Side-chain swaps in a minibinder for a DUF968 protein

The target is a DUF968 domain-containing protein from Gammaproteobacteria.

Target sequence: MKISEKEHLNKLSDMGCIVCRNIGYGDSPAEIHHLRKGCGAGQRASNYRAIPLCPQHHRLGGYGVAIHAGQKEWEKNFGTEEQLLEQALKEIEEGIIW

Starting minibinder: NVRGLSGEEFVEVFVERVREALERSIREAAEVARRLLEALGFSPDGIVFILPGAASPEEFRELLEIVRAFLLRRVRRAERQ

Predicted complex (target, then binder):
Amino acid sequence: MKISEKEHLNKLSDMGCIVCRNIGYGDSPAEIHHLRKGCGAGQRASNYRAIPLCPQHHRLGGYGVAIHAGQKEWEKNFGTEEQLLEQALKEIEEGIIW
Amino acid sequence: NVRGLSGEEFVEVFVERVREALERSIREAAEVARRLLEALGFSPDGIVFILPGAASPEEFRELLEIVRAFLLRRVRRAERQ
Repeated sequence: MKISEKEHLNKLSDMGCIVCRNIGYGDSPAEIHHLRKGCGAGQRASNYRAIPLCPQHHRLGGYGVAIHAGQKEWEKNFGTEEQLLEQALKEIEEGIIW
Repeated sequence: NVRGLSGEEFVEVFVERVREALERSIREAAEVARRLLEALGFSPDGIVFILPGAASPEEFRELLEIVRAFLLRRVRRAERQ
């Protein structure tokens, strides 16, 4: 069953940063990161292809910490965008989060 | 003393104390945040990870607003249960 885009983004935001949760940092604020794979410059994926990342893992952290600072190294450290997307979608579907 | 305070009132005290420390330094503000979250039984690692990364006091204040909104959301969720 597919929920509205607004409701989906709200659930992602409420999940907290998926990387922080996975590495044991616990619950933390999340911003919405739309997946980059398969997108051209200036385009972004649908709202259903997004993952929740804290400001540091999303944009402010340095190389190897923020996905915007170097996606390949980030994925070596934390998992691929697709792996984390699959996890986030499963968590929303199962109602694991808020 | 948090006896009788709502979770929302507590979040405002937290933010006020962190802002006061920020007048001295980003490092002190982040340390105050860590100590307050630990004293309240929150896991501080994610939130404390976010705040020390600020490049300036202005950026720290912006991140603190993000943390404030997040904490308010979590407190409201817990109070509904």

Every structure and binding outcome here comes from a computed prediction, not a measurement.

Due to the binder swap R73→W, the predicted interaction is severely undermined. In the starting design, R73 on helix 4 forms a salt bridge with target D14. Tryptophan replaces that positive charge with a bulky, neutral ring system, probably a poor partner for an aspartate, and the variant cannot be placed on the target with confidence. The starting design remains the running best.

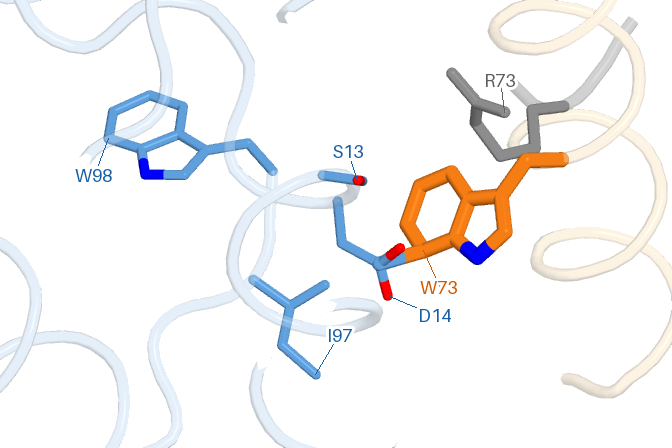
R73→W, with the old side chain in gray, the new one in orange, and target S13, D14, I97 and W98 in blue. These views use one predicted model apiece and draw its polar contacts as dashes; a bond that most other predictions lack is treated as absent in the text.

Following I66→S, predicted binding to the target is sharply reduced. Binder I66, also on helix 4, rests against target P29, whereas the serine variant has no reliable pose. A small polar side chain offers little to a proline ring, so this version of the binder may depend on that hydrophobic contact. I66 stays.

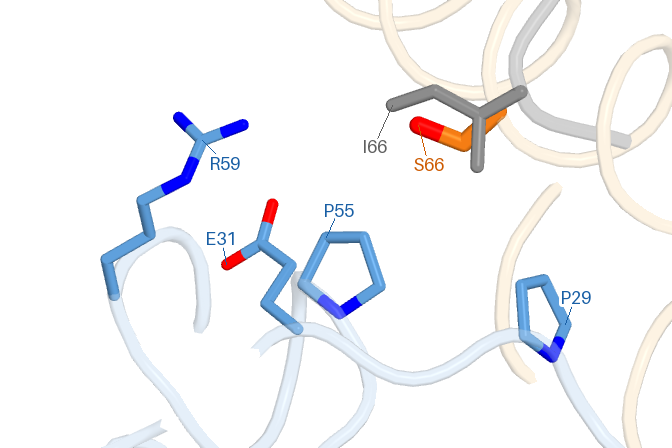
I66→S beside target P29, E31, P55 and R59.

Set against the running best, I47→Q is predicted to underperform it by a wide margin. Binder I47 on helix 3 only grazes target D27 and P29, yet glutamine leaves the binding geometry uncertain. Such light contacts do not explain the loss, though the isoleucine might help hold the binder's own helices together. The swap is dropped.

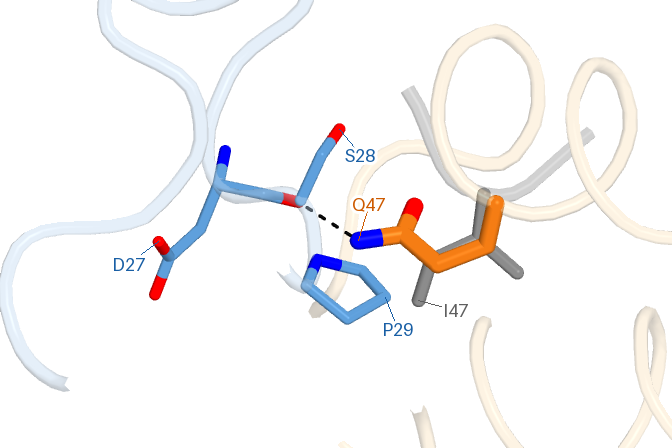
I47→Q near target D27, S28 and P29.

For S43→A, the predicted effect on binding is about neutral. Binder S43 sits in a loop and brushes target Y25, while alanine brushes target D27 instead. Neither contact amounts to much, which suggests that the hydroxyl matters little in this design. The running best keeps its serine.

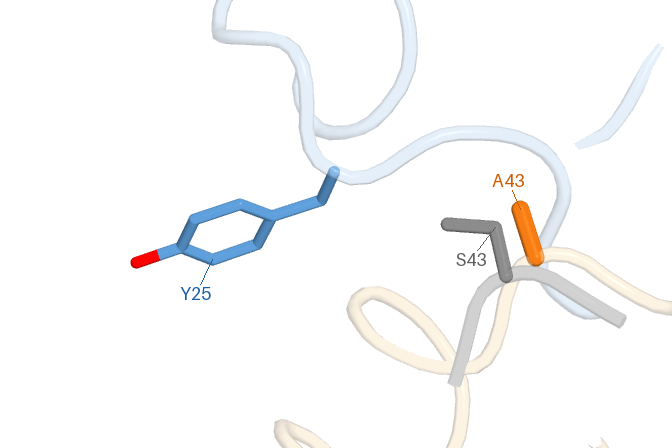
S43→A with target Y25.

Due to L63→H, the modelled interaction is greatly weakened. Binder L63 on helix 4 lies against target P55 and L60, a nonpolar patch well suited to leucine. Histidine is more polar and differently shaped, and likely fits that patch poorly. No dependable complex emerges, and L63 is retained.

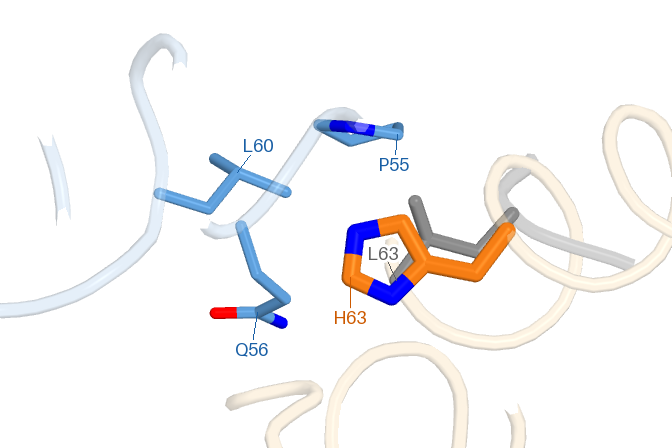
L63→H, with the variant laid onto the earlier design's pose, beside target P55, Q56 and L60.

Following F70→M, expected binding falls steeply. The ring of binder F70, on helix 4, covers the target loop at D27, S28 and P29. Methionine is hydrophobic too, but the variant finds no convincing placement. The loop may need a broad, rigid face that a flexible chain cannot supply, and F70 stays.

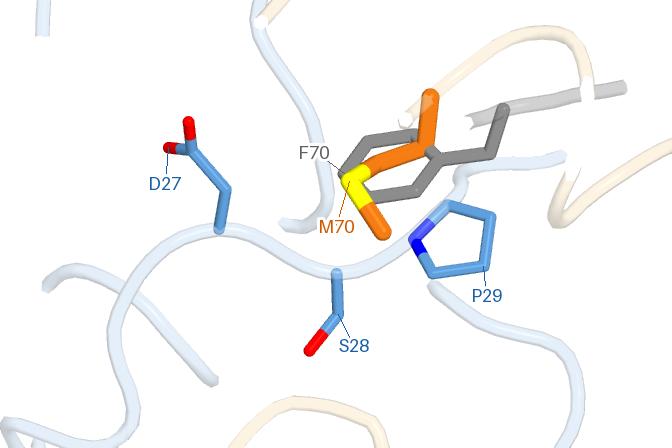
F70→M next to target D27, S28 and P29.

Compared with the running best, G46→A is predicted to outperform it. Binder G46 on helix 3 makes a backbone-to-backbone hydrogen bond with target Y25. Alanine instead nestles against target Y25 and S28, its methyl group plausibly filling a small gap. Nearby, binder F49 gains contact with target C20, while binder I50 gives up packing against target P55 and Q56. This variant becomes the running best.

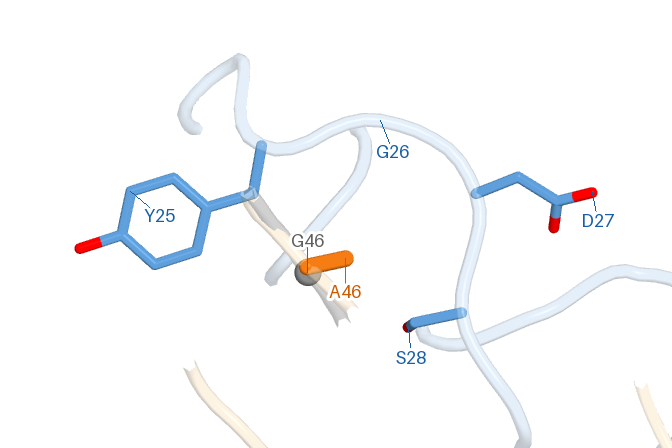
G46→A among target Y25, G26, D27 and S28.

For I66→S, now in the design carrying A46, the predicted effect is strongly unfavorable. Once again, replacing the isoleucine that leans on target P29 leaves the binder without a trustworthy pose. The new alanine apparently cannot make up for the missing hydrophobic bulk, and the swap is discarded.

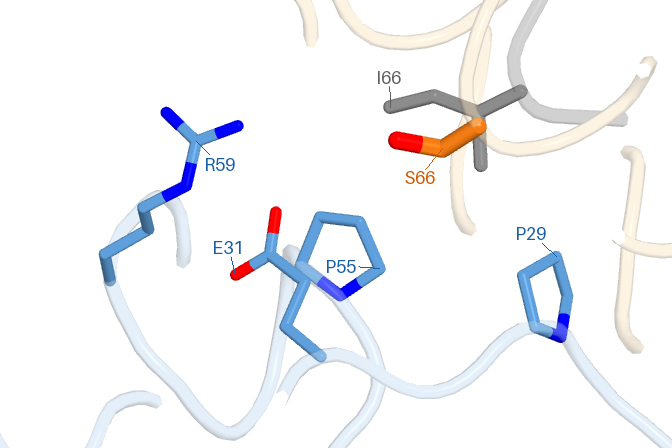
I66→S shown with target P29, E31, P55 and R59.

Due to L22→H, the predicted interaction is reinforced. Binder position 22 lies on helix 1, where neither residue keeps steady contact with the target. The differences appear on helix 3: binder A46 picks up target C20 and the backbone hydrogen bond with target Y25, binder I50 regains packing against target Q56, and binder F49 lets go of C20. A subtle change in how the binder sits could be responsible, but no direct contact explains the gain. H22 joins A46 in the running best.

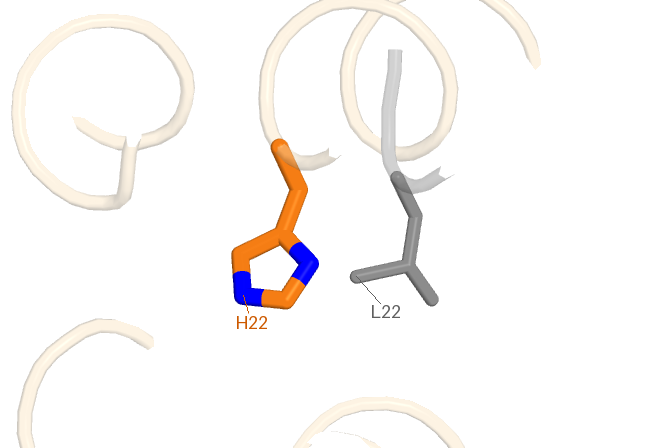
L22→H, with no target residue close enough to be drawn.

Following I50→G, computed binding is much reduced. Binder I50 on helix 3 fits against target P29, C54 and Q56, and its backbone hydrogen-bonds to Q56. With glycine, the complex has no well-defined arrangement. Removing the side chain probably leaves a hollow and may also loosen the helix. I50 is kept.

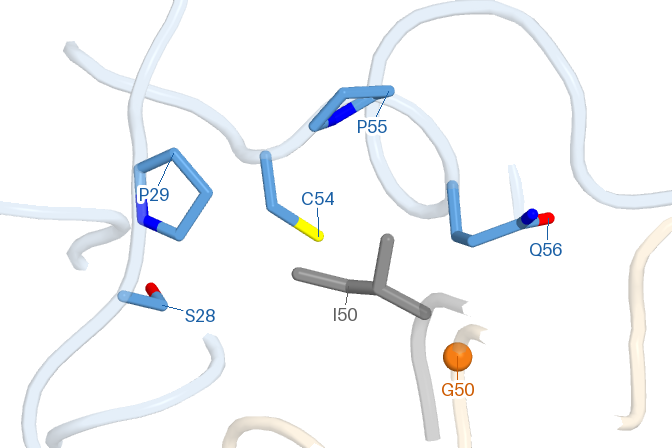
I50→G, with the variant laid onto the earlier design's pose, near target S28, P29, C54, P55 and Q56.

Against the running best, F49→Q falls far short in predicted binding. Binder F49 on helix 3 touches target Y25, Q56, H57 and V65. Glutamine keeps Y25 and Q56 and adds a backbone hydrogen bond to Q56, but loses H57 and V65. Binder A46 also loses its bond to target Y25 and its contact with S28, and binder I50 parts from target C54. New hydrogen bonds, including one from binder R77 to the backbone of target W98, seem a poor trade for aromatic packing. F49 stays.

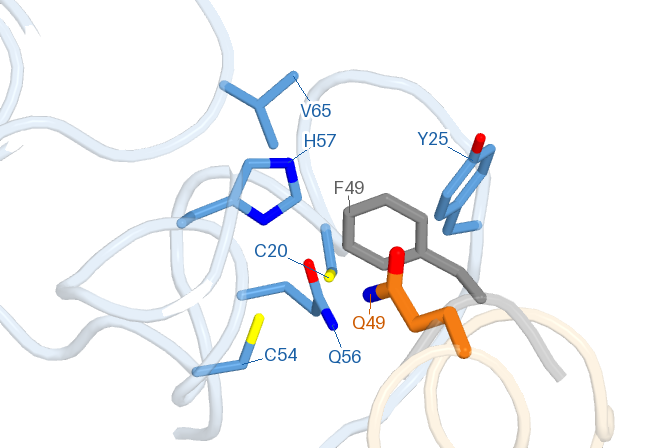
F49→Q among target C20, Y25, C54, Q56, H57 and V65.

For A54→Y, the prediction shows essentially no effect. Binder A54, in a loop, just skims target Q56, and the much larger tyrosine finds no lasting partner, perhaps because it points away. Packing between binder I50 and target Q56, and between binder E59 and target L60, disappears at no evident cost. The swap is not carried forward.

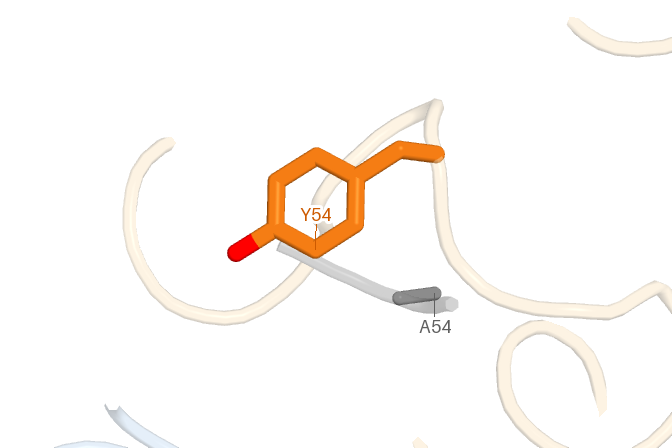
A54→Y, with the old binder laid onto the new pose and no target residue near enough to be drawn.

Due to D45→N and I50→M together, the predicted interaction is undermined. Both sit on binder helix 3. Asparagine lies against target Y25 as aspartate does. Methionine keeps target P29 and Q56, trades C54 for P55, and lacks the backbone hydrogen bond to Q56, which binder F49 now makes. Binder E59 also leaves target L60. This variant alone cannot show which swap is responsible, and neither is kept.

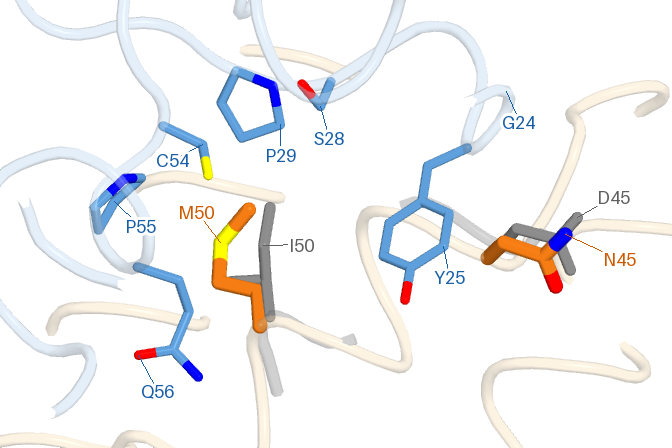
D45→N and I50→M with target residues including Y25, P29, C54, P55 and Q56.

Following A46→R, modelled binding drops heavily. Binder A46 tucks against target C20, Y25 and S28. Arginine still reaches Y25 and S28, but loses C20 and the backbone bond to Y25, and binder S43, D45 and F49 all lose their hold on that tyrosine. Gains elsewhere, including a salt bridge from binder E59 to target R59, do not compensate. The site appears to have room for a methyl group but not a long, charged chain. A46 remains.

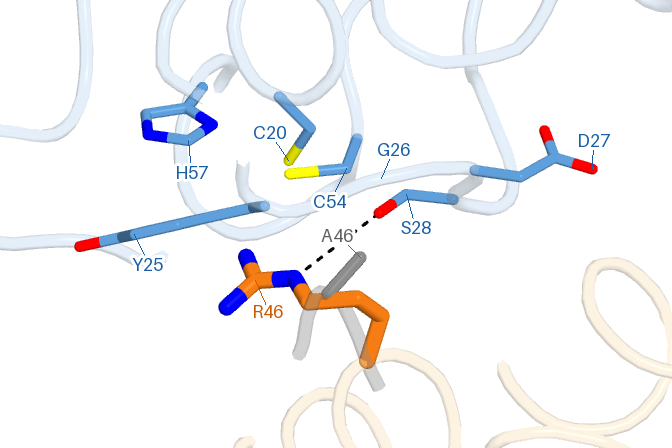
A46→R near target C20, Y25, D27, S28, C54 and H57.

Set against the running best, I50→M alone is predicted to underperform it. Methionine again exchanges target C54 for P55 and loses the backbone bond to Q56, while binder F49 and E59 lose target V65 and L60, respectively. This swap is therefore enough to cause a setback without D45→N. Methionine does less harm than glycine, suggesting that hydrophobic bulk helps here and that isoleucine's branched shape fits better still. I50 stays.

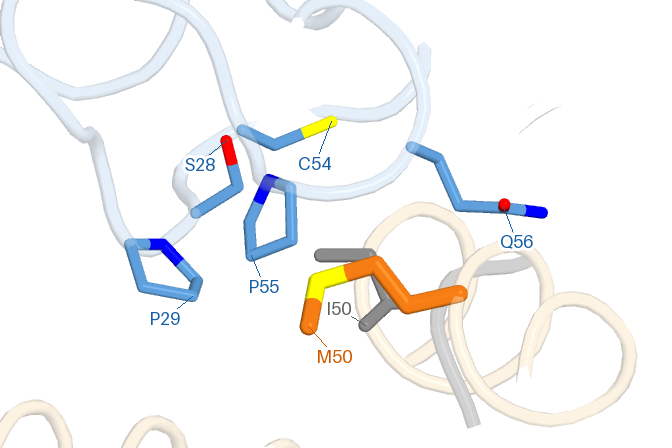
I50→M beside target S28, P29, C54, P55 and Q56.

For I66→S, in the design carrying both H22 and A46, the predicted effect is roughly neutral. Binder I66 here touches target P29 and P55, while serine only just reaches P29. Binder F49 takes over the backbone bond to target Q56 as binder I50 leaves that residue, and binder E59 loses target L60. Only H22 separates this variant from the previous one with S66, so it seems to make the binder less reliant on I66, though the contacts do not show how. The running best is unchanged.

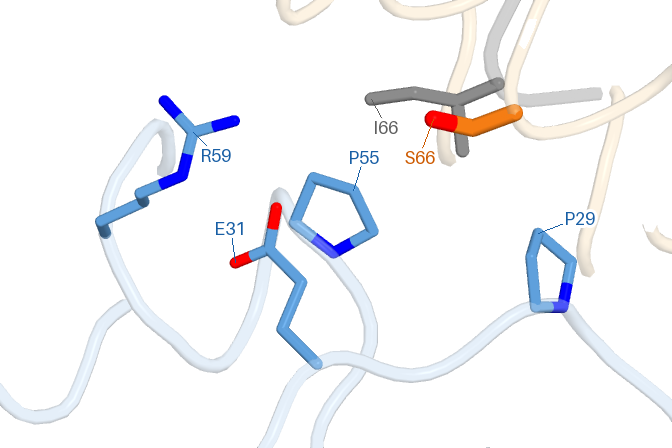
I66→S alongside target P29, E31, P55 and R59.

With D45→M, the predicted interaction is largely undisturbed. Methionine rests on target Y25, as aspartate and asparagine do, so this contact seems not to need a negative charge. The backbone bond to target Q56 again passes from binder I50 to F49, and binder E59 loses target L60. D45 is retained.

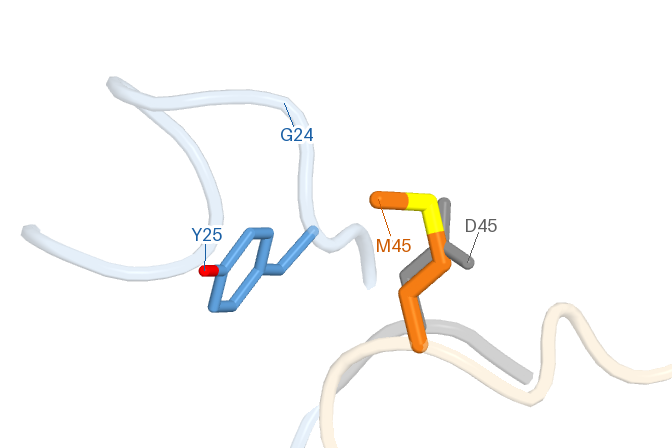
D45→M next to target G24 and Y25.

Following L40→R and A55→K, predicted binding to the target is enhanced. Binder position 40, on helix 2, has no persistent target contact before or after. Binder A55, in a loop, has none either, but the longer lysine reaches out to hydrogen-bond with the backbone of target L60. Binder F49 gains the backbone bond to target Q56, binder I50 leaves Q56, and binder E59 leaves L60. The lysine's bond is a plausible contributor, but neither swap is tested alone, so the credit cannot be assigned. Both are carried forward.

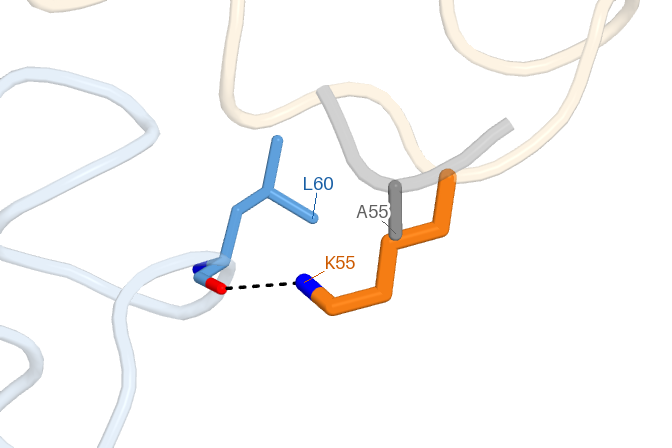
A55→K with target L60.

The best design overall carries L22→H, L40→R, G46→A and A55→K. It is predicted to bind far better than the starting design, and its interface is modelled with confidence.

Final minibinder: NVRGLSGEEFVEVFVERVREAHERSIREAAEVARRLLEARGFSPDAIVFILPGAKSPEEFRELLEIVRAFLLRRVRRAERQ

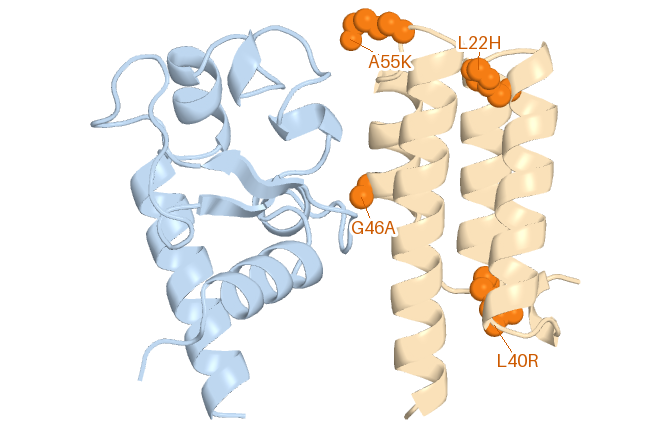
The whole final complex, with the target in pale blue, the binder in pale orange, and side chains that differ from the start as orange spheres.

For this target, the predictions favor a closely fitted hydrophobic face built from binder helices 3 and 4. On helix 3, that means alanine at 46 against target C20, Y25 and S28, an aromatic ring at 49 spanning target Y25, C54, Q56, H57 and V65, and a branched isoleucine at 50 against target P29, C54 and P55. On helix 4, it means leucine at 63 for target P55 and L60, and phenylalanine at 70 over the target loop from D27 to P29. Isoleucine is the safer choice at 66, since serine is tolerated only with H22 present.

Around that face, the predictions favor positive charge near target D14 and D27. In the final model, binder R74 pairs with both and R77 with D14. Binder R73, the starting partner of D14, is also worth keeping, given the cost of tryptophan there. Keep H22, which seems to act indirectly, and keep R40 and K55 as a pair. Binder positions 43, 45 and 54 tolerate the single swaps tried. The changes to avoid are a long, charged residue at 46, polar replacements at 47, 49 or 63, glycine at 50, and flexible methionine in place of I50 or F70.